The target is an MliC family protein from an unclassified Pseudoalteromonas, possibly a single domain of it.

Target sequence: MTKGLFLAIPAALILSACNELPKTQEGNAAINYHCDSGAVFSVRIDAESATLTLGLATHTLIGERAASGAKYSNEELTFWGKGDNSILMLNDETWQCQRSD

Starting antibody Fv, numbered sequentially along each chain: VH: QVQLVQSGAEVKKPGASVKVSCKGSGYTFYDYTIHWVRQAPGQRLEWIGEILMLSGYPRYNQKFKGRVTLTVDISASTAYMELSSLRSEDTAVYYCARADPFDPYFDIWGQGTLVTVSS VL: DVVMTQSPLSLPVTPGEPASISCRSSQSLVSSDGKNKLNWYLQKPGQSPQLLIYGSSNRASGVPDRFSGSGSGTDFTLKISRVEAEDVGVYYCMQSLGQKFTFGQGTKVEIK

Computed backbone of the complex, before any changes:
Amino acid sequence: MTKGLFLAIPAALILSACNELPKTQEGNAAINYHCDSGAVFSVRIDAESATLTLGLATHTLIGERAASGAKYSNEELTFWGKGDNSILMLNDETWQCQRSD
Amino acid sequence: QVQLVQSGAEVKKPGASVKVSCKGSGYTFYDYTIHWVRQAPGQRLEWIGEILMLSGYPRYNQKFKGRVTLTVDISASTAYMELSSLRSEDTAVYYCARADPFDPYFDIWGQGTLVTVSS
Amino acid sequence: DVVMTQSPLSLPVTPGEPASISCRSSQSLVSSDGKNKLNWYLQKPGQSPQLLIYGSSNRASGVPDRFSGSGSGTDFTLKISRVEAEDVGVYYCMQSLGQKFTFGQGTKVEIK
């Protein structure tokens, strides 16, 4: 009987092996936004990462600390959301966006 | 310990420009917006505009658009307001204030900067 | 523009008695998140404004519980249950819903 911890890399807080992940993907729906620029995008948030779809492009974003809301970024864009509102920063543009669904 | 410190009082002639600084300390400066508000003698508070510190993206009260420029130096934790083509009615105390980008109420205010425009 | 109207504009009070200040907006201040974007500030003589109430009814940190805010939509009230000498100054309501933030005229509270 092995009594060792299985959580060497993943941060899951469950009883079993390294496959023990938080259920961060389960039940996470894409959130749709409409921006003052006229653009629309969707985002799926998973604890420490997010997947953002803008037009035909999909961006993987990494969570950042923020004083308020949830902030995710990569080298190309930053998504910052709280409640039904978000800010999308892209190519020196900043869009004020509102949840459309 | 959270504070906003503004530059000192200014006396200007009509037609000149003024640039007021607002330095934040004791908090993560780029997580907030900085708003600018003025108060002419005996008058109500008047909102001038805001700037999102992280992106440098400004929004202006249309009354001032074309005469006001909001900028930021993130590395110095400092916001700037420049008002051009000054007139006597621009004589006021100018305040900076901090707000959450998503729920803008002004929880921290600078001490104010008196700008006097006289010939 | 959203017009903010305060009443009264001048409010002489006796220490220890209650005070009430009204603020009305020309448009509803309820945002899509269901919150009222109405805030109250006190400007004491010779000082910067300070936040008292945000979201119509939430006291800011360090604000005494004798201050309370209420109201929704277009009609809002700030109450001081027992006025103290340190409460003198000009009280402003502000709306933060629109693209342009606007303040009421202010209510000057002073000891009579």

All structures and binding effects described here are computed predictions rather than measurements.

## Valine at VH 52

The first variant puts valine in place of VH Leu52, a CDR-H2 residue that rests against Ile87 on a target strand. The short version: likely much worse binding than the starting design, our initial baseline. The model finds no reliable placement for the complex. Valine is shorter and branches nearer the backbone, so it may fail to reach Ile87.

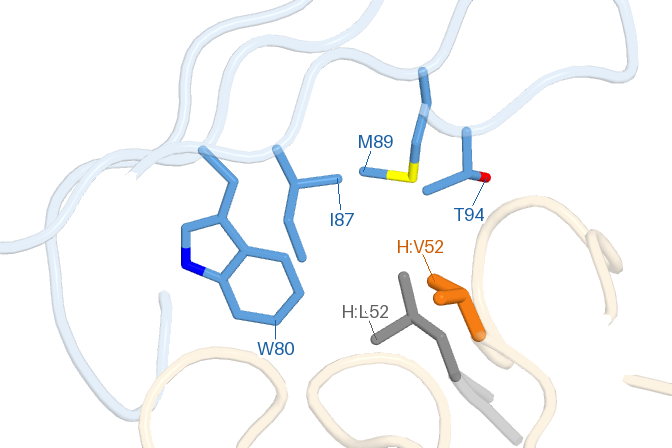
Valine (orange) in place of VH Leu52 (gray), with target Trp80, Ile87, Met89 and Thr94 in blue. Only one of the repeated predictions is pictured each time, with dashes for its possible hydrogen bonds; the text follows the consensus of the predictions, so the two can differ.

## Asparagine at VH 102

VH Phe102, in CDR-H3, lies across target Trp80, Gly81, Lys82, Asn85, Ser86 and Ile87. With asparagine in its place, the modelled complex seems far more loosely bound. Its geometry is too uncertain to assign contacts, but a small polar amide probably cannot cover this patch of strands as a flat, hydrophobic ring does.

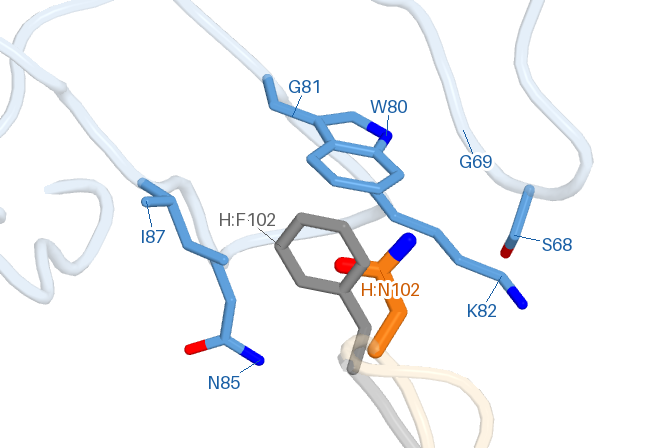
Asparagine in place of VH Phe102, overlaid on the baseline pose with target Trp80, Lys82 and Ile87.

## Glutamate at VH 100

VH Asp100, also in CDR-H3, hydrogen-bonds to target Ser68 and forms a salt bridge with target Lys82. If the binder takes on glutamate here, its engagement will likely be impaired. No dependable pose emerges. Since the charge is kept, the extra methylene may simply put the carboxylate out of register with its partners.

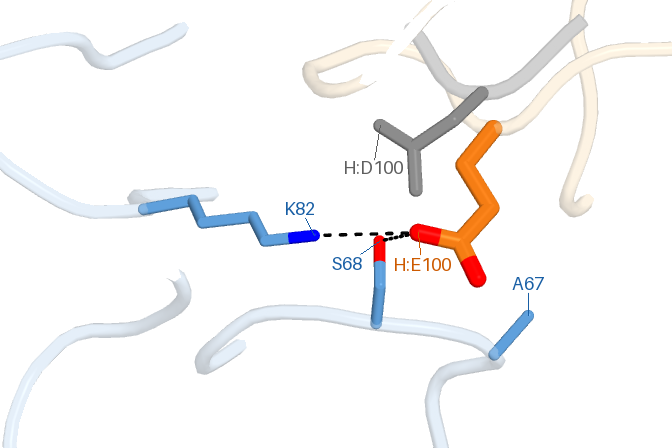
Glutamate in place of VH Asp100, with target Ala67, Ser68 and Lys82.

## Proline at VL 100

Next comes proline in place of VL Lys100, a CDR-L3 residue with no consistent target contact. This variant shows better predicted binding and becomes the baseline. Proline makes no lasting contact either, but VH Arg59 now leans on target Gln96. The benefit is presumably indirect, perhaps from a stiffer CDR-L3 adjusting the neighboring VH surface.

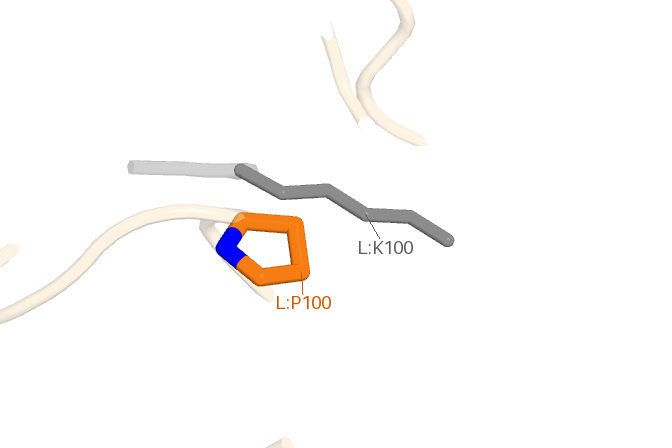
Proline in place of VL Lys100, with no target residue near enough to draw.

## Asparagine at VH 100

Asparagine goes in place of VH Asp100, the partner of target Ser68 and Lys82. Seemingly, this variant's predicted affinity is lower than the baseline's. The hydrogen bond to Ser68 survives, but the salt bridge does not. Asparagine is nearly the same size as aspartate, so the missing charge is the likely cause.

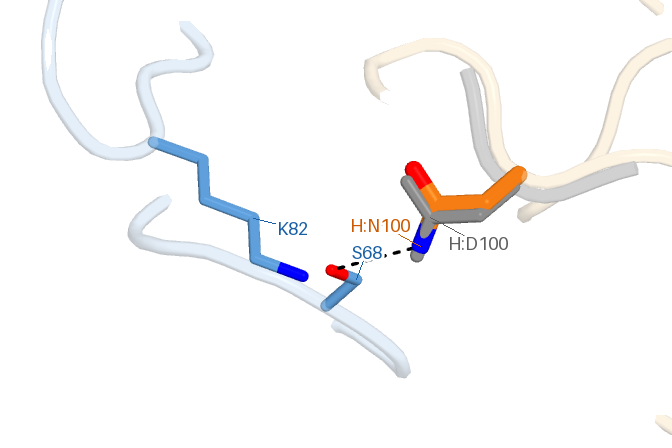
Asparagine in place of VH Asp100, with target Ser68 and Lys82.

## Glutamate at VL 33

Here we have glutamate in place of VL Asp33, a CDR-L1 residue without a stable hold on the target. In short, binding is likely better, and the substitution joins VL Pro100 in the baseline. Glutamate lies against target loop residues Gly83 and Asp84 and hydrogen-bonds to the Asp84 backbone. The longer reach apparently gains more than it costs to bring two negative charges together.

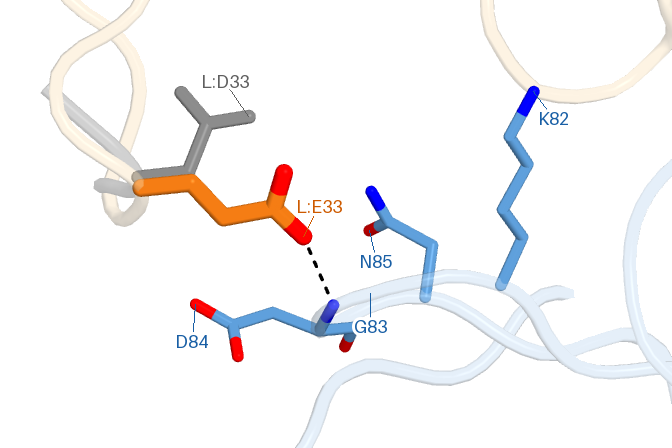
Glutamate in place of VL Asp33, with target Lys82, Gly83, Asp84 and Asn85.

## Glutamine at VH 102

This variant has glutamine in place of VH Phe102, the ring covering the target patch around Trp80 and Ile87. With it, the computed complex seems much more loosely bound, and there is no trustworthy pose to inspect. Glutamine is longer than asparagine, so added length alone seems unable to stand in for the aromatic face.

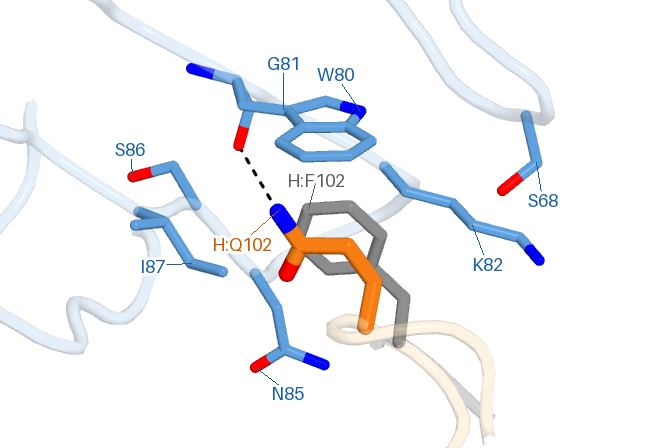
Glutamine in place of VH Phe102, with target Trp80, Lys82, Asn85 and Ile87.

## Asparagine at VH 100, revisited

Asparagine in place of VH Asp100 comes up again, now on the baseline carrying VL Glu33, where the aspartate still engages target Ser68 and Lys82. If the binder adopts it, engagement will likely be weakened. As before, only the Ser68 hydrogen bond remains, suggesting that the added VL contact does not make the salt bridge dispensable.

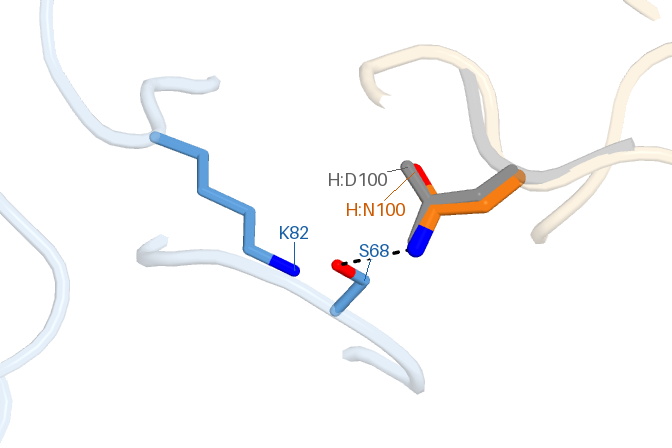
Asparagine in place of VH Asp100, beside target Ser68 and Lys82.

## Serine at VH 31

VH Asp31, in CDR-H1, sits against target Ala67 and pairs with the charge of target Lys71. The variant with serine in its place shows much poorer predicted binding. Serine only grazes target Ala67 and Trp80, and both the Lys71 salt bridge and the one between VH Asp100 and target Lys82 disappear. VH Asp31 may therefore help position CDR-H3 as well as supplying its own charge.

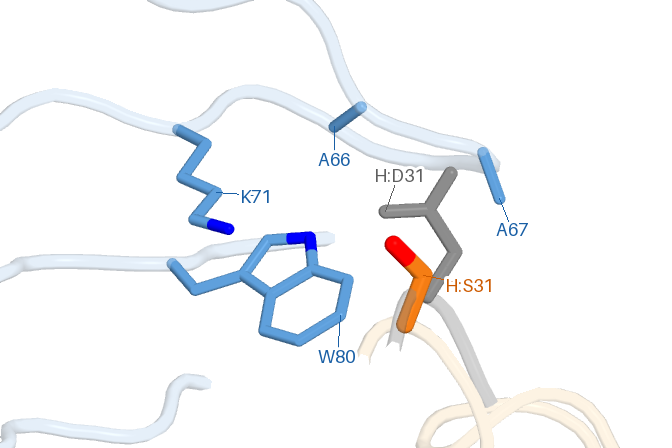
Serine in place of VH Asp31, with target Ala66, Ala67, Lys71 and Trp80.

## Tyrosine at VH 102

Tyrosine in place of VH Phe102 adds a hydroxyl to the ring lying by target Trp80 and Ile87. Compared with the baseline, its predicted affinity appears far lower. The model does not settle on a binding mode. Aromatic character is apparently not enough, and the site may have little room for a polar tip.

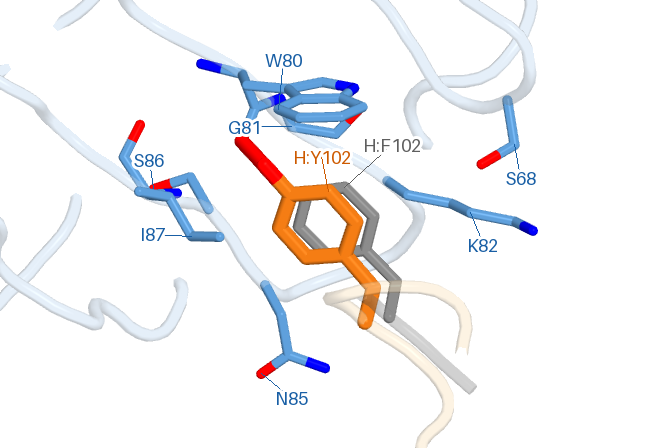
Tyrosine in place of VH Phe102, with target Trp80, Gly81, Lys82 and Ile87.

## Alanine at VH 57

Now alanine goes in place of VH Tyr57, which touches target Thr94 from CDR-H2. Put briefly, binding is likely better, and the substitution is carried forward. Alanine still contacts Thr94, so a methyl group seems sufficient. The large ring may have been awkward to accommodate, though the contacts alone do not explain the gain.

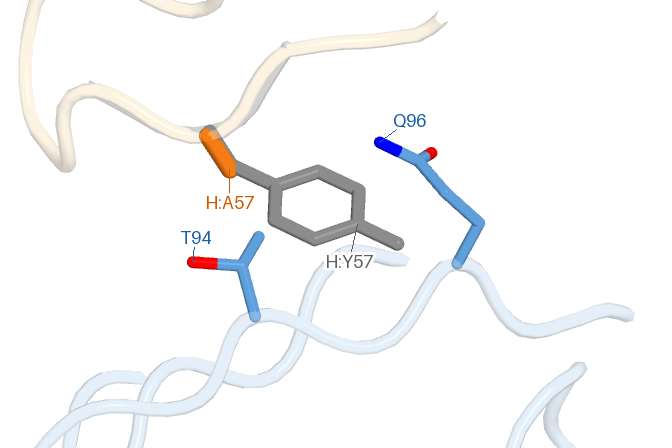
Alanine in place of VH Tyr57, with target Thr94 and Gln96.

## Threonine at VH 30

VH Tyr30, in CDR-H1, only brushes target Arg65 and Trp80. With threonine in its place, the modelled complex seems more tightly bound, and this becomes the baseline. Threonine keeps just a glancing contact with Trp80, so no new interaction of its own accounts for the result. Removing bulk may let the adjacent VH Asp31 sit more favorably.

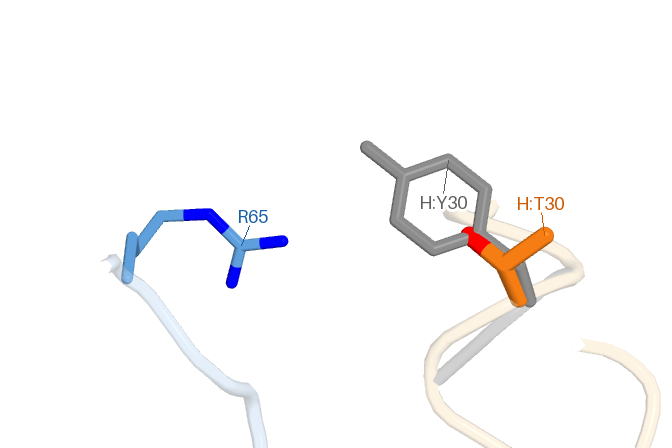
Threonine in place of VH Tyr30, with target Arg65.

## Glutamate at VH 101

VH Pro101 rests on target Trp80, between the aspartate and phenylalanine of CDR-H3. If the binder takes on glutamate here, its engagement will likely be severely impaired. Glutamate hydrogen-bonds to target Gln96, but the Trp80 contact goes, as does the salt bridge from VH Asp100 to target Lys82. Proline probably supplies both a nonpolar surface and the loop shape that aims its neighbors.

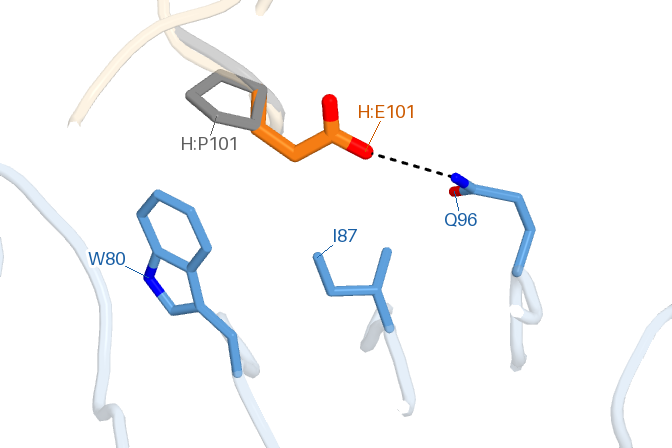
Glutamate in place of VH Pro101, with target Trp80, Ile87 and Gln96.

## Tyrosine at VH 102, revisited

Tyrosine in place of VH Phe102 returns on a baseline that now includes VH Thr30 and Ala57, with the phenylalanine covering the same target strands. This variant shows far poorer predicted binding.

This time the contacts can be read. The ring keeps most of its packing, though not with target Gly81, and tyrosine hydrogen-bonds to the backbone of target Trp80 and Ile87. Elsewhere, VH Arg59 gains a salt bridge with target Asp36, while VL Ser32 loses its hydrogen bond to target Asp84. Fitting the hydroxyl may shift the Fv, and the new bonds may not repay the cost of stripping water from it.

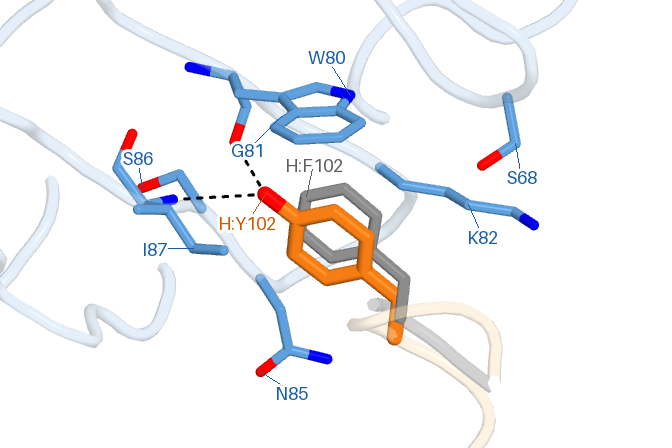
Tyrosine in place of VH Phe102, among target Trp80, Gly81, Asn85, Ser86 and Ile87.

## Alanine at VL 56

This variant puts alanine in place of VL Ser56, a CDR-L2 residue with no persistent target contact. Its predicted affinity seems about the same as the baseline's, and serine stays. Alanine does not engage the target either, so the hydroxyl probably matters little to binding.

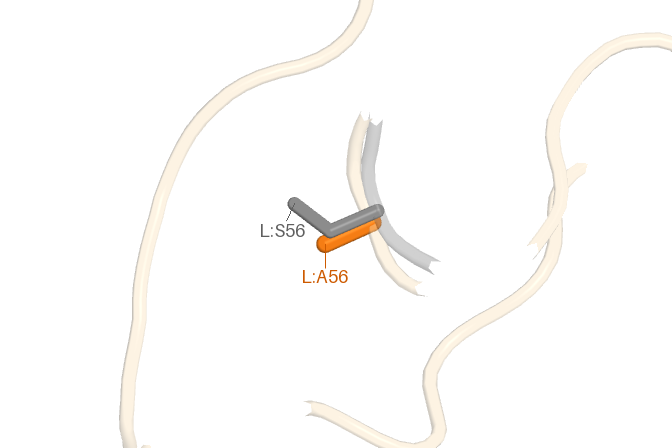
Alanine in place of VL Ser56, with no target residue close enough to show.

## Proline at VH 102

With proline in place of VH Phe102, which spans the target strands bearing Trp80 and Ile87, the predicted complex seems far more loosely bound. Its arrangement is uncertain. Proline is nonpolar, but its small ring probably covers too little of the patch, and it may also distort CDR-H3.

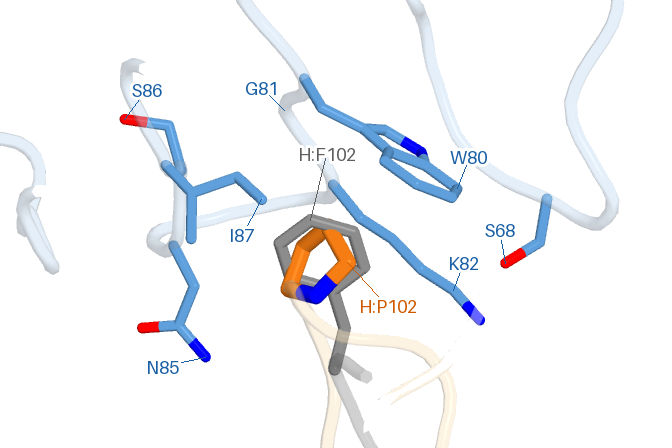
Proline in place of VH Phe102, with target Trp80, Lys82 and Ile87.

## Aspartate at VH 102

Aspartate in place of VH Phe102 puts a carboxylate where the ring meets target Trp80, Lys82 and Ile87. If the binder takes this on, its engagement will likely be greatly impaired. The model offers no reliable pose. Even with Lys82 nearby, a short charged side chain is probably costly to bury and leaves the patch uncovered.

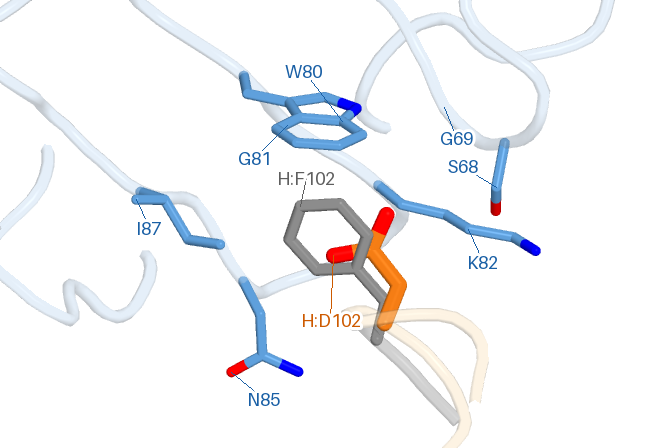
Aspartate in place of VH Phe102, overlaid on the baseline pose with target Trp80, Lys82 and Ile87.

## The final design

The best design combines threonine in place of VH Tyr30, alanine in place of VH Tyr57, glutamate in place of VL Asp33 and proline in place of VL Lys100. It is predicted to bind far better than the start, with a confidently modelled interface.

Final sequence: VH: QVQLVQSGAEVKKPGASVKVSCKGSGYTFTDYTIHWVRQAPGQRLEWIGEILMLSGAPRYNQKFKGRVTLTVDISASTAYMELSSLRSEDTAVYYCARADPFDPYFDIWGQGTLVTVSS VL: DVVMTQSPLSLPVTPGEPASISCRSSQSLVSSEGKNKLNWYLQKPGQSPQLLIYGSSNRASGVPDRFSGSGSGTDFTLKISRVEAEDVGVYYCMQSLGQPFTFGQGTKVEIK

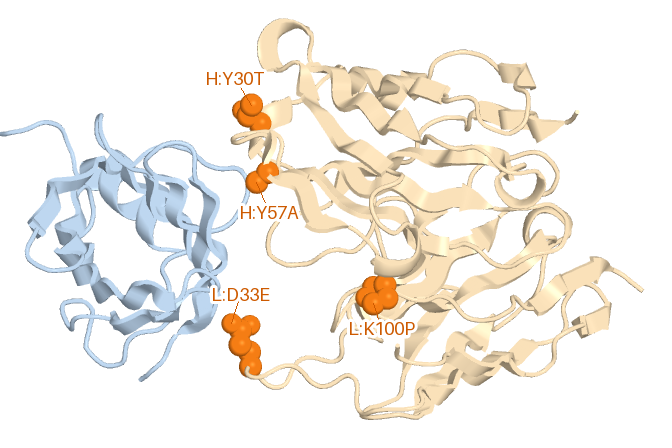
The whole final complex, with the target pale blue, the binder pale orange and side chains that differ from the start as orange spheres.

## What this target wants

The predictions favor a CDR-H3 that lays VH Phe102 across the target strands around Trp80 and Ile87, with VH Pro101 against Trp80. Every replacement tried for either fares much worse, even tyrosine for phenylalanine. CDR-H2 extends the nonpolar contact, with VH Leu52, preferred over valine, on target Ile87. VH Leu54 meets target Trp80 and Met89, and VH Ser55 hydrogen-bonds to target Thr94, though neither position is varied.

Around this core, the predictions favor acidic side chains of the proper length. VH Asp100 seems to need both its charge and its short reach to engage target Ser68 and Lys82. VH Asp31 pairs with a basic target residue, Lys71 in earlier models and Arg65 in the final one. At VL 33 the longer glutamate is preferred, joining VL Ser32 at the target's Asp84 loop.

At the margins, the models favor threonine and alanine over bulky tyrosines at VH 30 and 57, and proline at VL 100. They argue against neutralizing the two VH aspartates, shortening VH Leu52, or adding polar groups at VH 101 and 102, even where those groups make new hydrogen bonds.